A binder for this site on SdhE, an FAD assembly factor from Pseudomonadota, had to reconcile two kinds of chemistry. The largely helical surface mixed leucine, valine, methionine and phenylalanine, which favor burial, with glutamate and arginine, which are costly to remove from water without a polar partner.

The target sequence was: MVEDVELNRLFWHSRRGMLELDVLLVPFTKEVYATLNEVDRALYVRLLTCEDQDMFGWFMERSESEDPELQRMVRMILDRVQPK

The binder was a nanobody, numbered here sequentially along its chain, and it started as: EVQLLESGGGEVQPGGSLRLSCAASGFSVSNAALSWYRQAPGKQREWVSTINLAGNTEYAESVKGRFTISRDNAKNTLYLQMSSLRAEDTAVYYCAALVTYYDESGTDPSRAFFYWGQGTLVTVKP

Modelled complex:
């Protein structure tokens, strides 16, 4: 398993300055990203390019992304933070 | 053991008011983003309001100007003040918390969890 410049860049992009996003994105980048296949890694990178307010709305389940793949990634992140 | 316990639901006439409470234990409400959701019979659960970690509030369009979310850190309790209630507001109301935990340095979030209450029923009579 190889750490690289990509992972450090993603940590930086995961820190949004909005604490609700930071608590969801930073641990996911740290603990899950390296275990994802190439398709899901690319999908997560694309999610990080979205606006903070859009992601906040998706994570708080105020709305869903119109992109089914982004919504799939949002669900994956949310499922990880459920108790049990 | 984290718990969220809603109370304050009941029957009310149209135009009336209710205040819902959500008592939290097992975490400090100051370390969580706190939300209210509701689910009317036969409908999908919908978001109502959020007070974020910084204390900023947001509301669904359908409740703006009528509902106020607040928290009391000393009582470790989240509130939803509802006024000008309508039949469409009839639902089970749930509180939810996105609770965060930090690493030993206190600078990086190490984990977060969503917790949900069991709900309290609000009925607005026709």
């Amino acid at each position: 398993m190889v750490e690289d410049v990509e992972l450090n860049r993603l940590f930086w992009h995961s820190r949004r300055g909005m604490l609700e996003l930071d608590v969801l994105l930073v641990p996911f980048t740290k603990e899950v990203y390296a275990t994802l296949n190439e398709v899901d890694r690319a999908l997560y990178v694309r999610l990080l390019t979205c606006e903070d307010q859009d992601m906040f709305g998706w994570f708080m389940e105020r709305s869903e992304s119109e992109d089914p793949e982004l919504q799939r990634m949002v669900r994956m992140i949310l499922d990880r933070v459920q108790p049990k | 053991e984290v718990q969220l316990l809603e109370s304050g639901g009941g029957e009310v006439q149209p135009g009336g008011s209710l205040r819902l409470s959500c008592a939290a234990s097992g975490f400090s409400v100051s370390n969580a983003a706190l939300s209210w959701y509701r689910q009317a019979p036969g409908k999908q659960r919908e978001w109502v309001s959020t007070i974020n970690l910084a204390g900023n509030t947001e509301y669904a369009e359908s409740v703006k100007g009528r509902f106020t979310i607040s928290r009391d850190n000393a009582k470790n309790t989240l509130y939803l003040q509802m006024s000008s209630l309508r039949a469409e507001d009839t639902a089970v109301y749930y509180c939810a918390a996105l609770v965060t935990y930090y690493d030993e340095s206190g600078t990086d979030p190490s984990r977060a969890f969503f917790y949900w209450g069991q709900g309290t029923l609000v009925t607005v009579k026709p």

All structures and effects came from computation, and none was measured by experiment. In the starting model, the binder's CDR3 loop lay across target Val23, Leu24, Met60 and Val81, while CDR1 and CDR2 met target Glu20. Binder Arg45 and Glu58 formed salt bridges with target Glu61 and Arg62, respectively. Each variant was compared with the parent sequence, meaning the best design up to that point.

Following Ala112Leu in CDR3, predicted affinity for the target fell sharply. The alanine had rested against target Val23, whereas the leucine variant could not be placed on the target with confidence. The larger side chain may have lacked room, although so uncertain a model could not establish a clash. The edit was dropped.

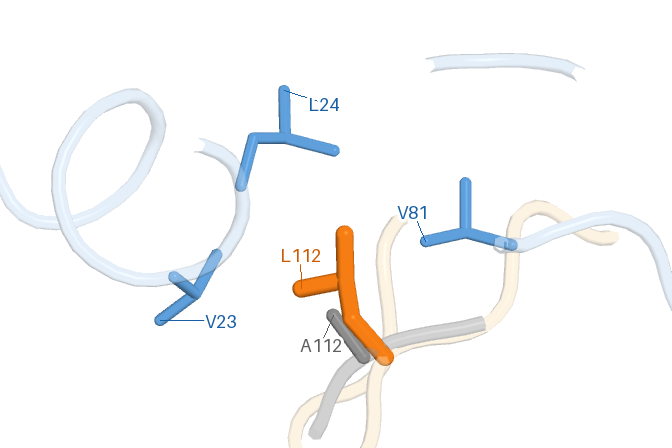
Ala112Leu near target Val23, Leu24 and Val81, with the old side chain in gray, the new one in orange and target residues in blue. Throughout, dashed lines are the polar contacts of just the one model drawn; the description keeps to bonds found in a majority of the models.

Ser110Trp in CDR3 was expected to leave affinity about the same. Serine only grazed target Pro27 and Glu31, and tryptophan did no more. A large ring generally helps only when it has a surface to lie against, and this one apparently found none. Serine stayed.

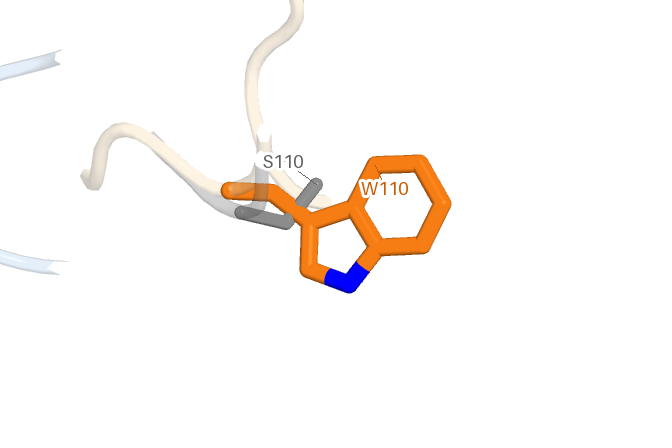
Ser110Trp in the binder's CDR3.

All told, the Phe114Met variant was predicted to bind much like the parent sequence. The CDR3 phenylalanine had packed against target Met60, Leu78 and Val81, while methionine kept only the backbone hydrogen bond to Val81. Elsewhere, binder Leu53 lost its hydrogen bond to target Glu20, but new contacts, including a salt bridge from binder Asp103 to target Lys30, may have compensated. The edit was not kept.

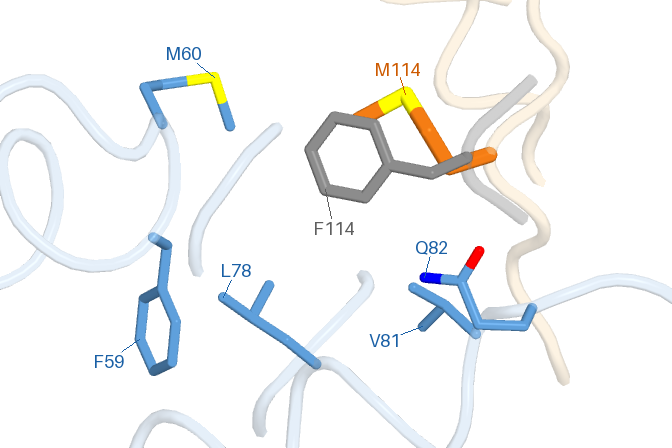
Phe114Met with target Met60, Leu78 and Val81.

Relative to the parent sequence, Thr100Val in CDR3 made the nanobody a better predicted binder. Both residues touched target Val23, but valine replaces a hydroxyl with a methyl group, which probably suited that nonpolar neighbor better. Binder Leu98 also gained contact with target Glu20, while binder Phe114 lost its packing against target Val81. Val100 was carried forward.

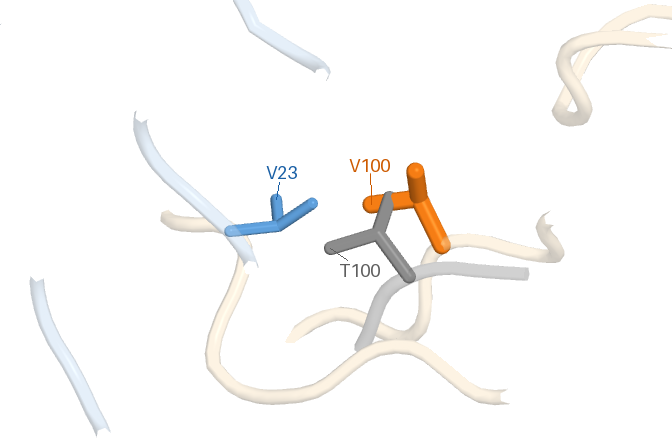
Thr100Val beside target Val23.

When Ala33His was introduced into CDR1, modelled binding tightened. Alanine had simply touched target Glu20. Histidine hydrogen-bonded to it and also reached target Phe56 and Met60, so a ring that is both polar and flat seemed to suit this boundary between charged and greasy surface. Binder Thr50 gained a hydrogen bond to target Arg62, and binder Leu98 met target Met60. His33 joined the parent sequence.

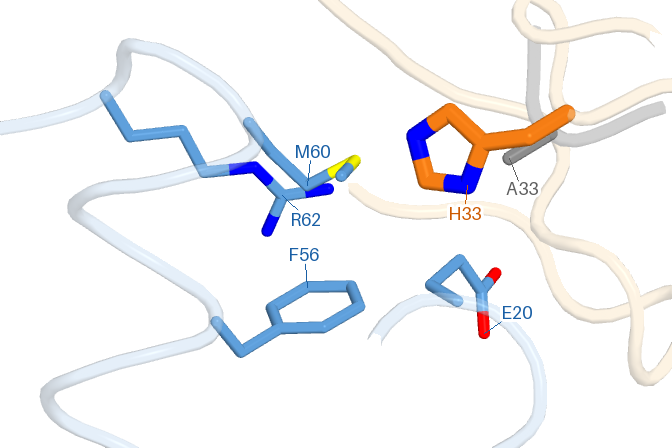
Ala33His among target Glu20, Phe56, Met60 and Arg62.

After Phe114Lys, computed affinity decreased. Lysine preserved the backbone hydrogen bond to target Val81 and formed a salt bridge with target Glu61, but gave up the ring's contacts with Met60 and Leu78. Ion pairs compete with water, and this one apparently did not repay the lost packing in this setting. Phenylalanine stayed.

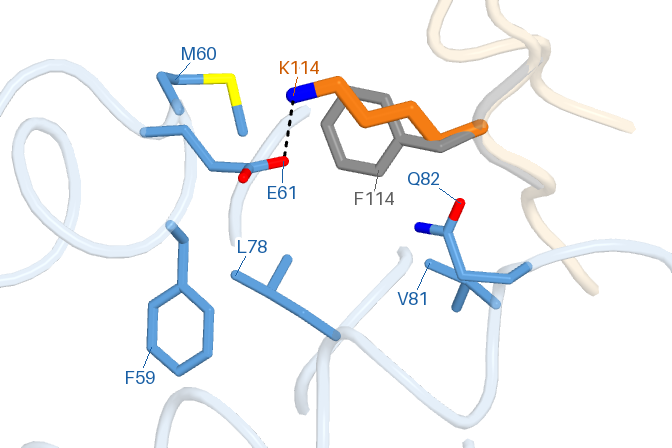
Phe114Lys with target Met60, Glu61, Leu78 and Val81.

Phe114Ser was expected to lower affinity. The backbone bond to target Val81 survived, but the short serine reached neither Met60 nor Leu78. Binder His33 also lost target Phe56, and binder Leu98 lost target Glu20 and Met60, suggesting that the disturbance spread beyond the edited position. The variant was set aside.

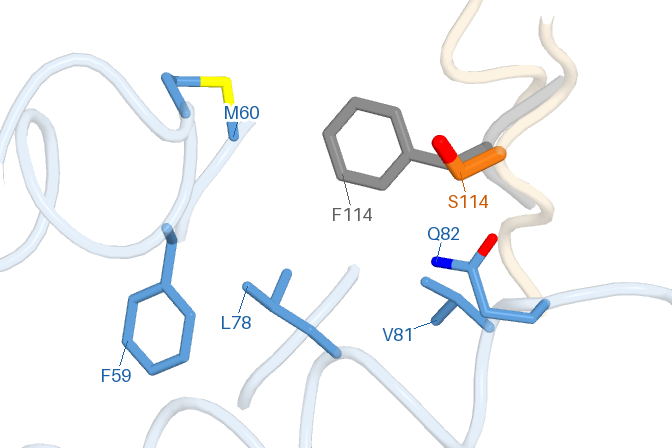
Phe114Ser with target Met60, Leu78 and Val81.

Overall, the Phe113His variant was predicted to bind far more weakly. This CDR3 phenylalanine had leaned on target Val81, whereas histidine made no lasting contact with the target. The more polar ring probably matched the valine poorly, though that lost contact hardly explained the size of the drop. Phe113 was retained.

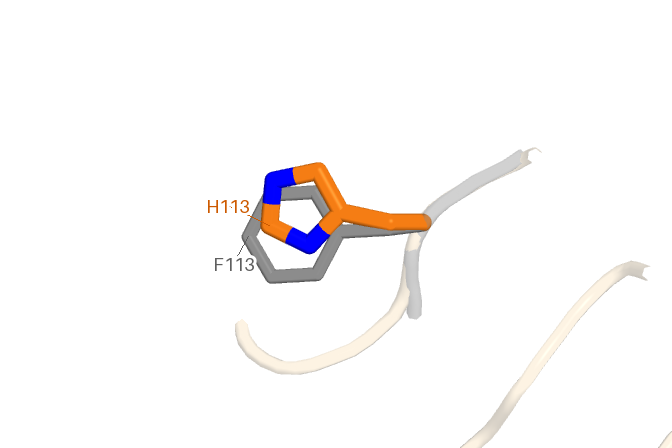
Phe113His, with the old binder laid onto the new pose.

Compared with the parent sequence, Tyr102Phe in CDR3 made a poorer predicted binder. Tyrosine had only brushed target Leu19, and phenylalanine, which lacks the hydroxyl, packed against it more fully. The contacts therefore did not explain the result, and tyrosine stayed.

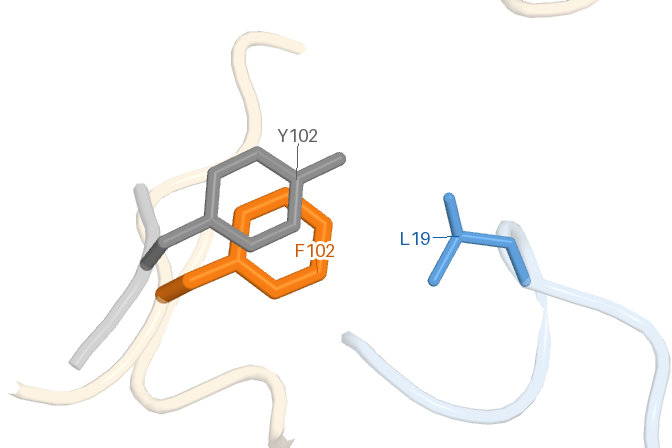
Tyr102Phe beside target Leu19.

With Ala112Gly in CDR3, the prediction was tighter binding. Alanine's packing against target Val23 gave way to a hydrogen bond between the two backbones. Binder Arg111, Phe113 and Phe114 gained contacts with target Pro27, Gln82 and Leu24, respectively, while binder Pro109 left Val23. Glycine's small size and backbone freedom probably let the loop settle closer, a reading consistent with leucine's poor showing here. Gly112 was carried forward alongside His33 and Val100.

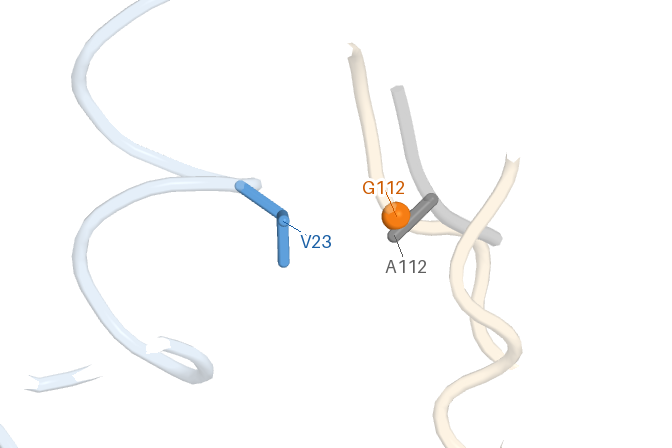
Ala112Gly beside target Val23.

When Phe114Lys was made in this new parent sequence, predicted affinity was roughly maintained. Lysine again traded nonpolar contacts, now with target Leu24, Met60, Leu78 and Val81, for the Glu61 salt bridge, while keeping the Val81 backbone bond and contact with Gln82. Binder Val100 gained target Leu19, but binder His33 and Leu53 lost target Phe56 and Glu20, respectively. The glycine-containing loop may have depended less on the ring, which would explain how the same edit could fare differently in two backgrounds. It was not adopted.

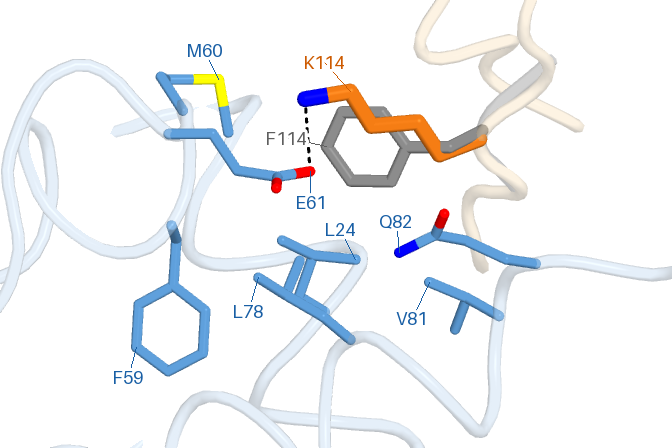
Phe114Lys with target Leu24, Met60, Glu61, Val81 and Gln82.

Asn52Thr in CDR2 was expected to leave affinity essentially intact. Asparagine lay at the edge of contact with target Glu20, and threonine skimmed both Glu20 and Phe56. Neither small polar side chain engaged the target firmly, so probably little was at stake. Asparagine remained.

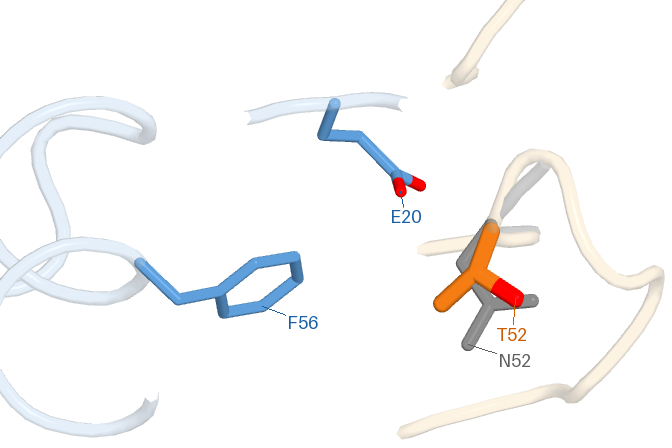
Asn52Thr near target Glu20 and Phe56.

On balance, the Leu98Tyr variant bound far more weakly in the prediction. This CDR3 leucine had sat against target Glu20 and Met60. Tyrosine kept both, added Leu24 and hydrogen-bonded to the Glu20 backbone. However, binder His33 lost target Phe56, and binder Leu53 lost both target Leu19 and its hydrogen bond to Glu20. The bulkier ring seemed to gain its contacts by displacing CDR1 and CDR2, and the edit was dropped.

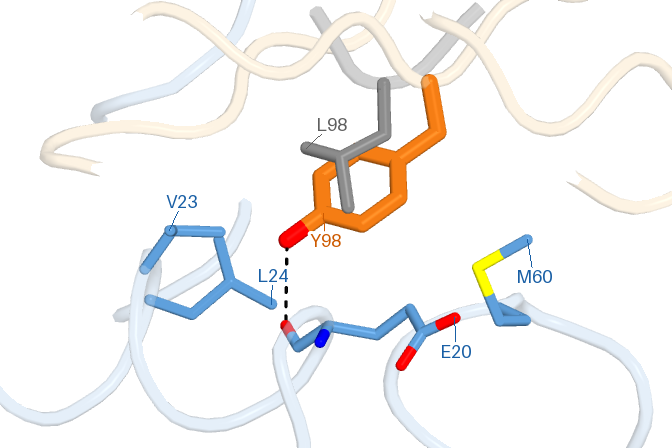
Leu98Tyr among target Glu20, Val23, Leu24 and Met60.

Relative to the parent sequence, Ser110Phe gave a roughly equivalent predicted binder. Like serine, phenylalanine scarcely reached target Pro27, and elsewhere binder Trp116 lost a hydrogen bond to target Gln82. As with tryptophan, the position seemed too peripheral to make use of a ring. Serine was kept.

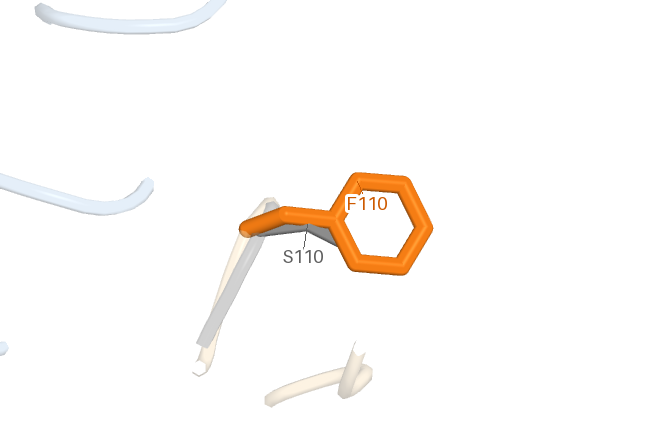
Ser110Phe in the binder's CDR3.

On introducing Phe113Tyr, modelled binding held about steady. Phenylalanine now contacted target Val81, Gln82 and Pro83, while tyrosine kept only Val81. Taken with the histidine variant, this suggested that a six-membered ring against Val81 mattered more than the flanking contacts. The parent sequence was unchanged.

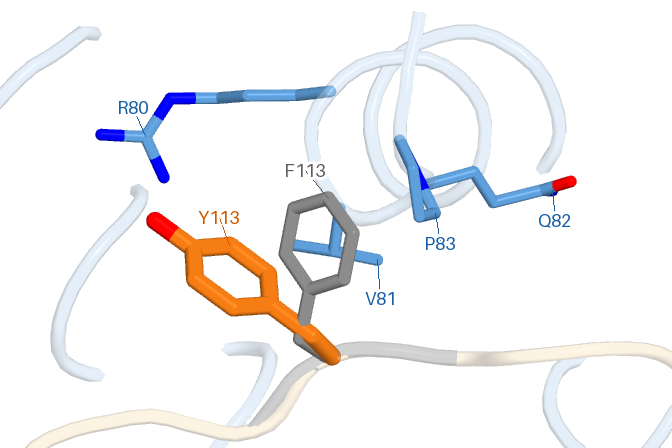
Phe113Tyr along target Arg80, Val81, Gln82 and Pro83.

Following Arg111His in CDR3, computed affinity was largely maintained. Both residues packed against target Pro27. Histidine gave up arginine's salt bridge with target Glu31 but also removed a positive charge from beside target Arg80, and these effects may have cancelled. The hydrogen bond from binder Trp116 to target Gln82 was also lost. Arginine stayed.

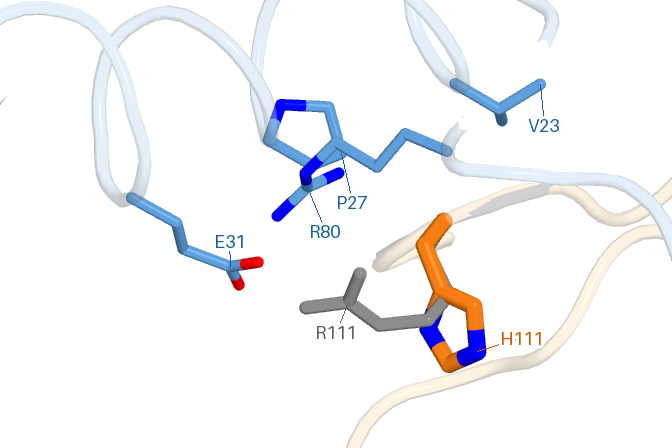
Arg111His with target Pro27, Glu31 and Arg80.

The best design combined Ala33His, Thr100Val and Ala112Gly. It was predicted to bind far better than the start, with a confidently modelled interface.

Its sequence was: EVQLLESGGGEVQPGGSLRLSCAASGFSVSNAHLSWYRQAPGKQREWVSTINLAGNTEYAESVKGRFTISRDNAKNTLYLQMSSLRAEDTAVYYCAALVVYYDESGTDPSRGFFYWGQGTLVTVKP

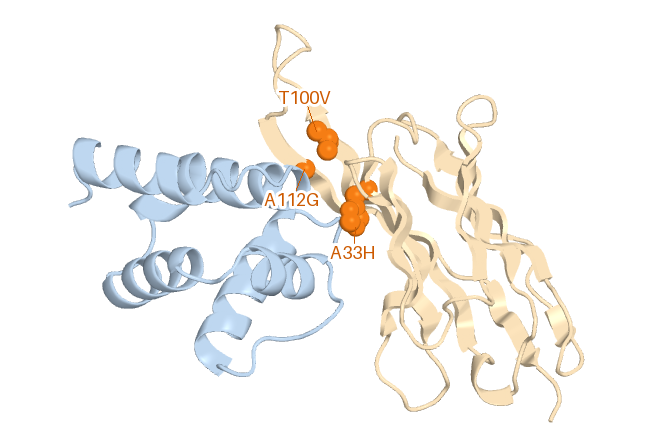
The final complex, with the target in pale blue, the binder in pale orange and side chains that differ from the start as orange spheres.

For this target, the predictions favored a close-fitting CDR3, with nonpolar Val100 against target Val23, Gly112 bonded to that residue's backbone, and Leu98 beside target Glu20 and Met60. Binder position 113 did best with phenylalanine or tyrosine against target Val81. Binder Phe114 covered the target's Leu24, Met60 and Leu78 patch; long side chains could replace it in some backgrounds, but none improved on it. At the charged margins, the favored design placed His33 and Leu53 at target Glu20, Arg45 at target Glu61, and Thr50 and Glu58 at target Arg62.

The predictions argued against added bulk at binder positions 98 and 112, histidine at 113, serine at 114 and removal of the Tyr102 hydroxyl, and they gave no reward for rings at 110. They favored side chains that matched the local polarity and left room for neighboring residues to reach the target.